# Fitting a nanobody to RuvA

How does a binder cover a surface where oily side chains lie among charged and polar ones? Burying hydrocarbon pays, but a polar group that loses its water usually needs a new partner. That is the problem at this largely helical site on RuvA, a subunit of the Holliday junction branch migration complex, from Thermodesulfobacteriota. All structures and outcomes here are computed predictions, not laboratory measurements.

The target: MLYQLKGIVKEINPPNKLILQTNECIFWEILIPFNLIEILKENFLEKETLFYVVPILRKNEYIEIYGFLDKEERELFIKLNTLSRIGPKLALNLLSIFSPETLRRIILDKRVQELSKVPGIGPKRAEKLYLELKSLFLKPSQKGIILPPEKEILLEEAKSCLMSLGFQSKEVEKVLYQVFEEKDSLDTLIKKALKEFSPKLKEETFKE

The starting nanobody: EVQLVESGGGLVQAGGSLRLSCVASGIDLELYDMAWYRQPPGNERDWVATIYHKRTFYADSVKGRFTVSRDNAKNTLYLQMNSLEPEDTATYYCWDQFHDIWGQGTLVTVSS

Predicted structure:
């Protein structure tokens, strides 16, 4: 419904709000990534600016409008809100620290402790959040973030290789999503996955 | 521990160029938004430039003359300063906004 607002930045209200005037009589309160506050103070006050926006109904009582400088941020914000453990404020905090590309890299490189640095995310919550975000980024067609075609091909090749070694498809897919990093070659990815299976293979062998 | 170390400051004639460097340790610079600030003698710190996601932003006073960039392989933030003016004389700081960590600063002096 509401997609963009173009107007003059009239007020900047730390930690995460601004007032956007779209015409003489209409002023919008917009919630923004908190890392934008300093940029807006220095570069955008009293200037015409375009925001990609998402209206969110809170408690069936009122609408908050969330705003971003980039369309990609808006689209990821919407996808983050589909996750069971991520509300609008946490999604905004994630995007206040990490760009969509940076968040994707954190997930692919398994940098879980970077997530715990986000306001509202402790170490315990970071582990759970990582698994939800991993599902979003590694299966982006289901959640709207698309892996580069060469990385989708890499994952399918690794899956085929591990299944030909006798591992089951569901377990292989789970492990590949756990160990995958964007910089990995096919060989590196397979070696990482096999290391993850080693304790299970050794344990199962001895108990059989 | 996060540390930021600026270098590349010095004395330069008006119209000259300098490249400042900010080397980070304890963080991966490509993951975080970074900024340059400067503090003219006897004045408050002023914002100079920011890398925000894929975008760069500049103060009006430096737009077109300064370029912020980073080299992820060297974990280094750069500020290329061209067409320097006496008004650019300041101590320049890099800033990691998320961790709220500042470098020690590097002095740039532009003589007329």
């Amino acid at each position: 419904m509401l997609y963009q607002l173009k107007g003059i930045v009239k007020e900047i209200n730390p930690p995460n709000k601004l007032i956007l005037q779209t015409n003489e009589c209409i002023f919008w309160e917009i919630l923004i990534p908190f890392n934008l506050i300093e940029i807006l103070k220095e570069n955008f006050l009293e200037k015409e600016t375009l925001f990609y926006v998402v209206p969110i109904l809170r408690k069936n009582e009122y609408i908050e409008i969330y705003g971003f400088l980039d369309k990609e941020e808006r689209e990821l914000f919407i996808k983050l809100n589909t996750l069971s453990r991520i509300g609008p404020k946490l999604a905004l905090n994630l995007l206040s620290i990490f760009s969509p590309e940076t968040l994707r890299r954190i997930i692919l490189d398994k940098r879980v402790q970077e997530l715990s640095k986000v306001p509202g995310i402790g170490p315990k919550r970071a582990e759970k959040l990582y698994l939800e975000l991993k599902s979003l980024f590694l299966k982006p067609s289901q959640k709207g973030i698309i892996l580069p075609p060469e990385k989708e091909i890499l994952l399918e090749e690794a899956k085929s290789c591990l299944m030909s070694l006798g591992f089951q498809s569901k377990e292989v897919e789970k492990v590949l999503y756990q160990v995958f990093e964007e910089k990995d070659s096919l060989d590196t990815l397979i070696k990482k996955a096999l290391k993850e299976f080693s304790p299970k293979l050794k344990e199962e062998t001895f108990k059989e | 521990e996060v540390q930021l170390v600026e270098s590349g400051g010095g004395l330069v004639q008006a119209g000259g160029s300098l490249r400042l460097s900010c080397v980070a340790s304890g963080i991966d610079l490509e993951l975080y938004d970074m900024a340059w600030y400067r503090q003219p003698p006897g004045n408050e710190r002023d914002w100079v430039a920011t890398i925000y996601h894929k975008r760069t932003f500049y103060a009006d006073s430096v737009k077109g003359r300064f370029t912020v960039s980073r080299d992820n392989a060297k974990n280094t933030l750069y500020l290329q300063m061209n067409s320097l003016e006496p008004e650019d004389t300041a101590t320049y700081y890099c800033w990691d906004q998320f961790h709220d960590i500042w470098g020690q600063g590097t002095l740039v002096t532009v003589s007329s």

Numbering runs sequentially along each chain, with no antibody scheme. Each step changes the running best, initially this nanobody, and is compared with it.

## Phe98→Tyr

What does an added hydroxyl do for this CDR3 ring? Predicted affinity decreases, so phenylalanine stays. It rests against the target's Ile97 and Lys117, whereas the tyrosine variant cannot be placed reliably. The hydroxyl may lack room or a partner.

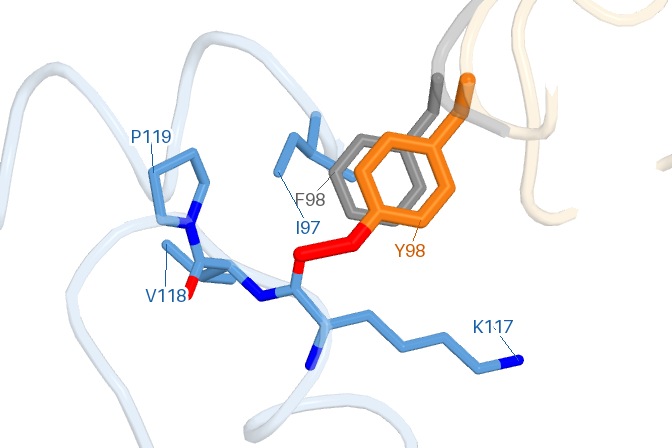
Phe98→Tyr, with the old side chain gray, the new one orange, and target residues Ile97, Lys117, Val118 and Pro119 blue. Dashes in these pictures mark polar contacts in a single prediction; the text follows the consensus of the predictions, so the two can differ.

## Phe57→Ser

Can a small polar residue replace this CDR2 aromatic? The change is predicted to be strongly deleterious and is dropped. Phenylalanine covers the target's Ile39 and Phe44, a hydrophobic patch that serine is probably too short and polar to shield. The variant has no dependable pose to confirm this.

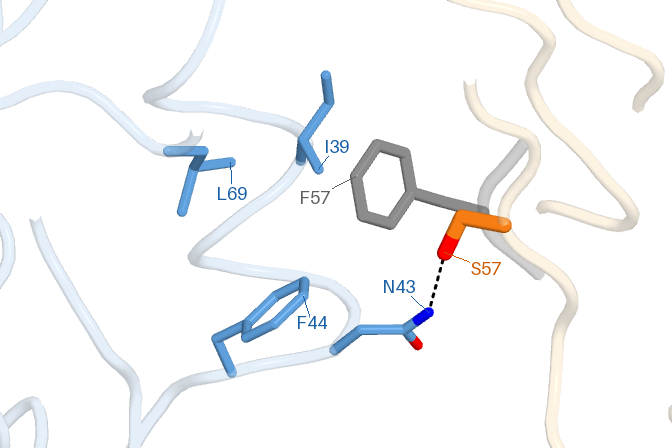
Phe57→Ser beside target residues Ile39, Asn43, Phe44 and Leu69.

## Tyr32→Arg

How does a positive charge fare here in CDR1? Predicted affinity decreases sharply, and tyrosine remains. Its ring lies against the target's Ile97 and Phe98, and it hydrogen-bonds to Glu114. Arginine could in principle pair with that glutamate, but its flexible chain is presumably a poor substitute for the ring. Its actual contacts are uncertain.

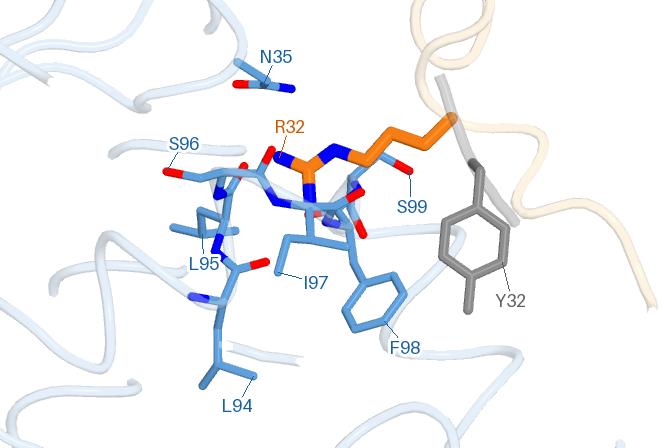
Tyr32→Arg, laid onto the earlier design's pose, with target residues including Asn35, Ile97 and Phe98.

## Tyr52→Ile

Does this CDR2 position need an aromatic? The change is predicted to be neutral and is not adopted. Tyrosine touches the target's Asn35, Leu36 and Ile39 and hydrogen-bonds to Glu73. Isoleucine keeps only Ile39, and the binder's His53 also loses its bond to Glu73. The lost contacts may add little net benefit.

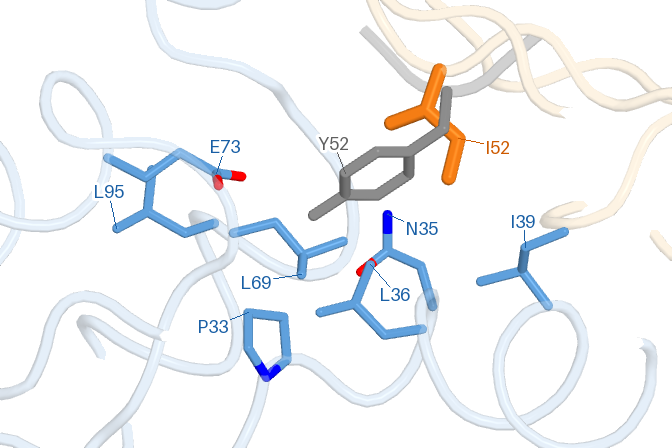
Tyr52→Ile among target residues including Asn35, Leu36, Ile39 and Glu73.

## Tyr52→Trp

What about a larger ring at the same place? It is computed to be unfavorable, so tyrosine stays. The fit against the target's Asn35, Leu36 and Ile39 gives way to an uncertain placement. Since the smaller isoleucine is tolerated, crowding is a plausible cause.

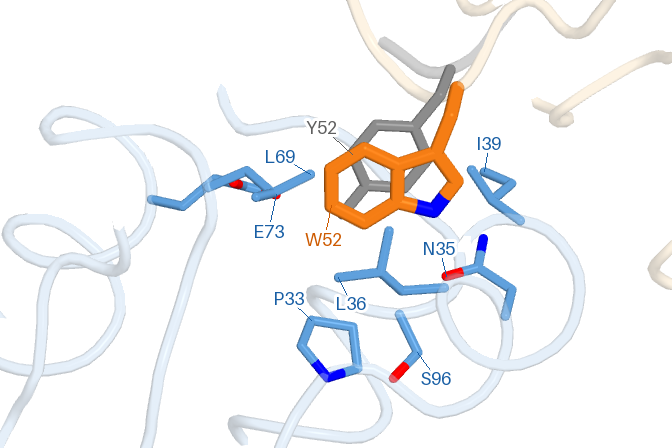
Tyr52→Trp with target residues including Asn35, Leu36, Ile39 and Leu69.

## Tyr32→Thr

Can another hydroxyl-bearing residue serve in CDR1? Threonine is predicted to diminish binding greatly and is set aside. No trustworthy pose emerges, but so short a side chain is unlikely both to cover the target's Ile97 and Phe98 and to reach Glu114, as tyrosine does.

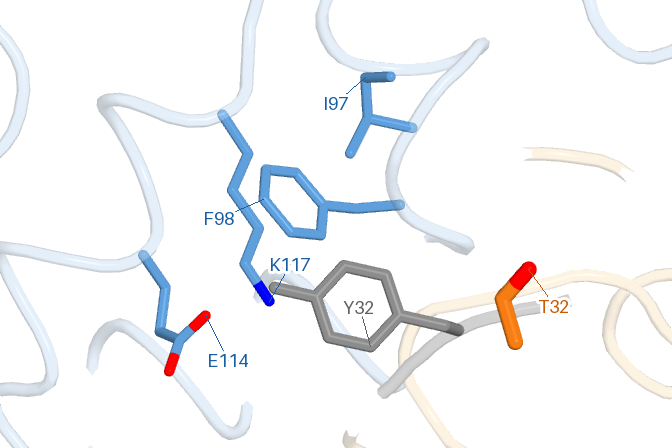
Tyr32→Thr near target residues Ile97, Phe98, Glu114 and Lys117.

## Glu30→Ala

What happens when CDR1 gives up an acid? Predicted affinity increases, and Ala30 enters the running best. Glutamate forms a salt bridge with the target's Arg105, while alanine only grazes Thr102, so the contacts do not explain the gain. Perhaps the bridge fails to repay the cost of immobilizing and partly dehydrating the glutamate.

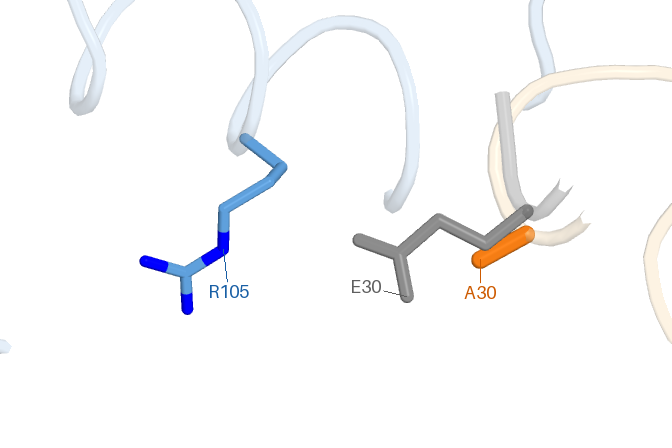
Glu30→Ala beside the target's Arg105.

## Tyr32→Trp

Would a broader aromatic suit this CDR1 position? It is computed to be highly unfavorable, leaving the Ala30 design in place. Tryptophan still meets the target's Ile97 and leans on Lys117, but loses the packing with Phe98 and the hydrogen bond to Glu114. Aromatic character alone appears insufficient.

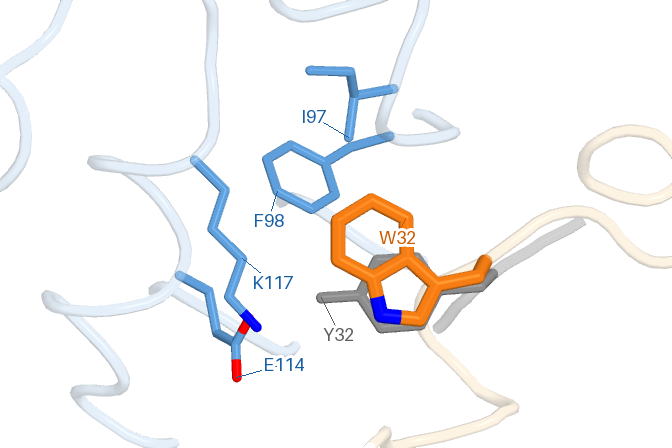
Tyr32→Trp with target residues Ile97, Phe98, Glu114 and Lys117.

## His53→Arg

How does a longer, more basic side chain do in CDR2? Predicted affinity decreases, and histidine is retained. Histidine hydrogen-bonds to the target's Glu73 and nestles against it, Phe98 and Ser99. Arginine makes a salt bridge with Glu73, bonds to the target backbone at Leu95 and Phe98, and still touches Ser99. These attractive contacts leave the loss unexplained, though reduced packing or the cost of burying a charge could contribute.

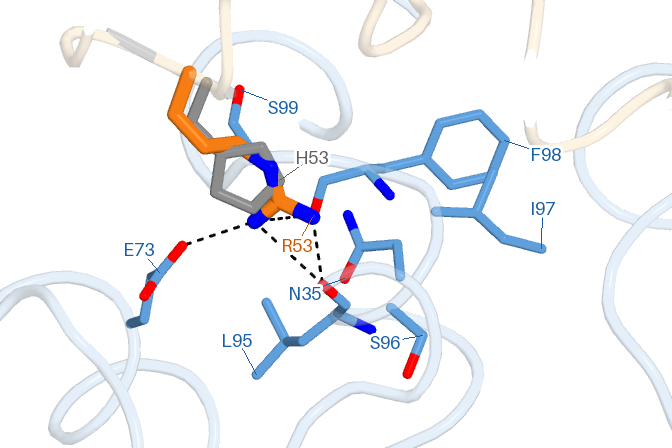
His53→Arg among target residues including Glu73, Leu95, Phe98 and Ser99.

## Tyr58→Leu

Does it matter if this CDR2 ring becomes aliphatic? Predicted affinity is essentially unchanged, and the running best keeps tyrosine. Its hydrogen bond to the target's Asn43 comes from the backbone, and leucine just brushes that residue. The ring itself seems to contribute little.

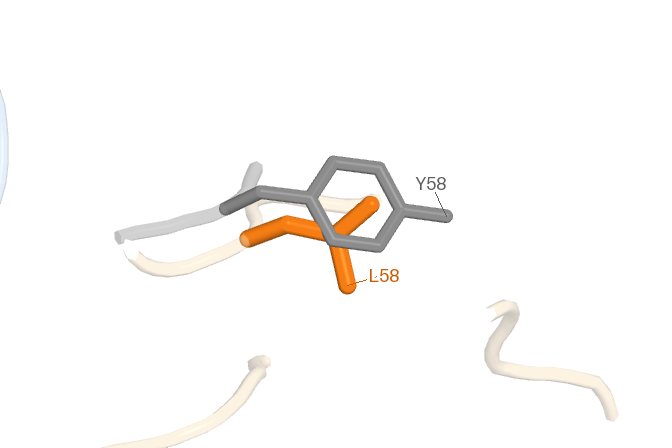
Tyr58→Leu, with no target residue close enough to be drawn.

## Phe57→Asn

Can an amide, larger than serine, stand in for this CDR2 ring? Predicted affinity decreases steeply, and the change is discarded. The packing on the target's Ile39 and Phe44 again gives way to an unsettled pose. Both polar replacements suggest that this patch wants a hydrophobic cover.

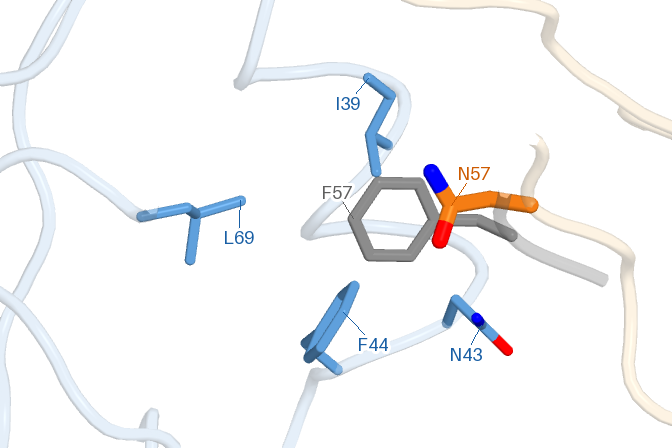
Phe57→Asn beside target residues Ile39, Asn43, Phe44 and Leu69.

## Tyr52→Ile, with Ala30 present

Does this CDR2 change behave differently now that CDR1 is altered? It is again predicted to be neutral, and tyrosine stays. Contact with the target's Asn35, Leu36, Ile39 and Leu69 shrinks to Ile39 alone. The binder's His53 loses its bond to Glu73, and its Arg55 and Gln97 stop packing against Leu69 and Asn35, respectively. Meanwhile its Tyr32 gains a hydrogen bond to the target's Lys117, which may partly compensate.

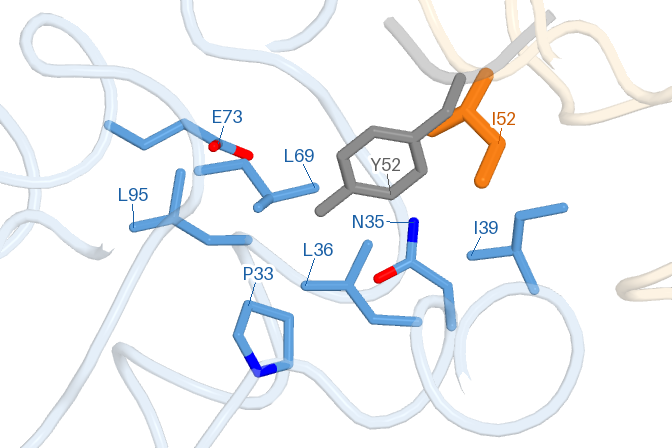
Tyr52→Ile with target residues including Asn35, Leu36, Ile39 and Leu69.

## Gln97→Ile

What comes of trading a CDR3 amide for branched hydrocarbon? The change is predicted to boost binding greatly, and it joins Ala30 in the running best. Glutamine lies against the target's Asn35 and hydrogen-bonds to its backbone. Isoleucine keeps the packing without the bond, while the binder's His53 gains contact with the target's Ile97. A stiffer side chain that sheds water easily may help the loops settle.

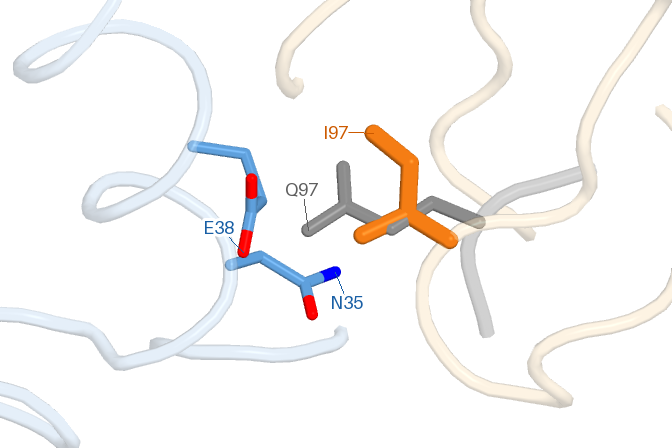
Gln97→Ile beside target residues Asn35 and Glu38.

## Tyr32→Phe

What if this CDR1 ring loses only its hydroxyl? The step is predicted to be severely deleterious and is not kept. Phenylalanine preserves packing with the target's Ile97 and Phe98 but cannot make the hydrogen bonds tyrosine now forms with Glu114 and Lys117. The binder's Asp28, His53 and Ile97 also lose packing contacts, although its Asp60 gains a bond to the target's Asn43. The hydroxyl seems to help position the wider interface.

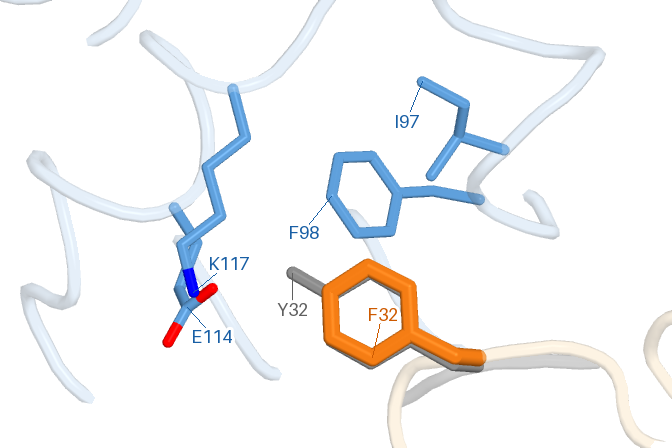
Tyr32→Phe with target residues Ile97, Phe98, Glu114 and Lys117.

## Asp33→Phe

Can another CDR1 acid give way to a hydrophobic residue? This change is computed to be very unfavorable, so aspartate remains. It hydrogen-bonds to the target's Asn35, which a phenyl ring cannot do in the same way. Without a reliable pose, the lost bond cannot be separated from the added bulk.

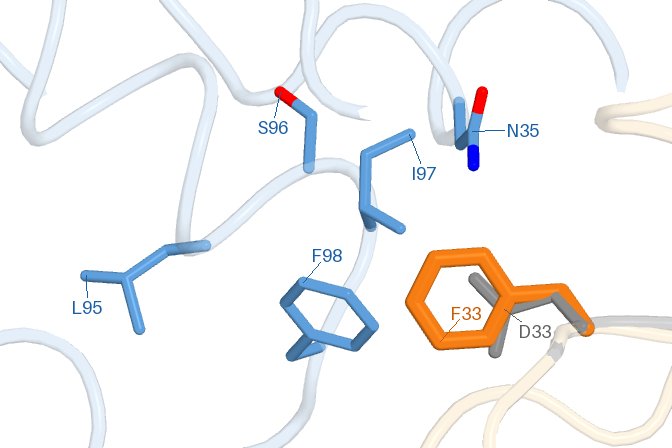
Asp33→Phe near target residues including Asn35, Leu95, Ser96 and Ile97.

## Tyr32→Arg, with Ala30 and Ile97 present

Does arginine fare differently in CDR1 of the updated binder? Once more, predicted affinity decreases sharply, and tyrosine is kept. The variant finds no convincing placement. Charge apparently cannot replace a residue that both covers the target's Ile97 and Phe98 and bonds to Glu114 and Lys117.

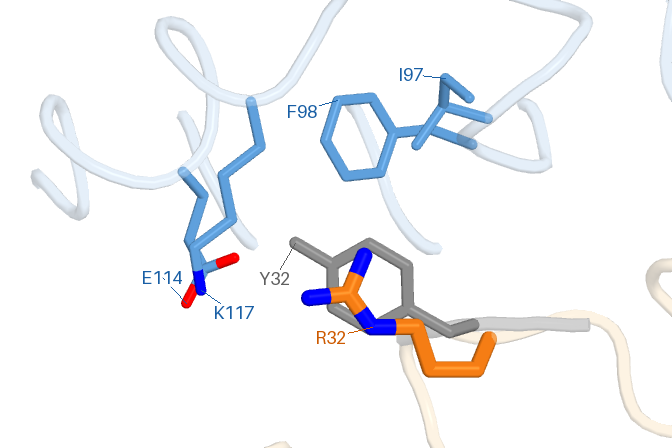
Tyr32→Arg near target residues Ile97, Phe98, Glu114 and Lys117.

## Glu30→Ala + Gln97→Ile

The best design overall carries these two changes. Its interface is modelled with confidence, and its predicted affinity is far above that of the start.

Its sequence: EVQLVESGGGLVQAGGSLRLSCVASGIDLALYDMAWYRQPPGNERDWVATIYHKRTFYADSVKGRFTVSRDNAKNTLYLQMNSLEPEDTATYYCWDIFHDIWGQGTLVTVSS

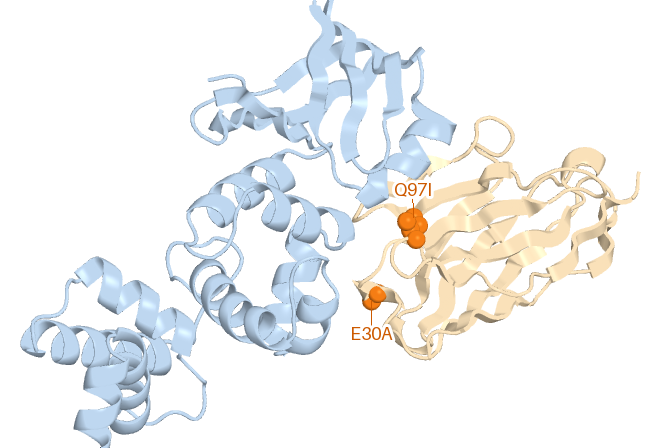
The final complex, with the target pale blue, the binder pale orange, and the side chains from Glu30→Ala + Gln97→Ile as orange spheres.

What, then, does RuvA want from a binder? The predictions favor tyrosine at binder position 32, with its ring on the target's Ile97 and Phe98 and its hydroxyl toward Glu114 and Lys117. They favor phenylalanine at 57, over the target's Ile39 and Phe44, and at 98, against its Ile97 and Lys117. Compact hydrogen-bonding residues suit positions 33 and 53: aspartate facing the target's Asn35 and histidine facing its Glu73.

Alanine at binder position 30 and isoleucine at 97 are preferred even though each gives up a polar contact, so a modelled salt bridge or hydrogen bond is not automatically worth keeping. Position 52 tolerates isoleucine, and 58 tolerates leucine. The predictions argue against replacing Tyr32, placing small polar residues at 57, adding a hydroxyl at 98, or introducing bulk as phenylalanine at 33, tryptophan at 52 or arginine at 53.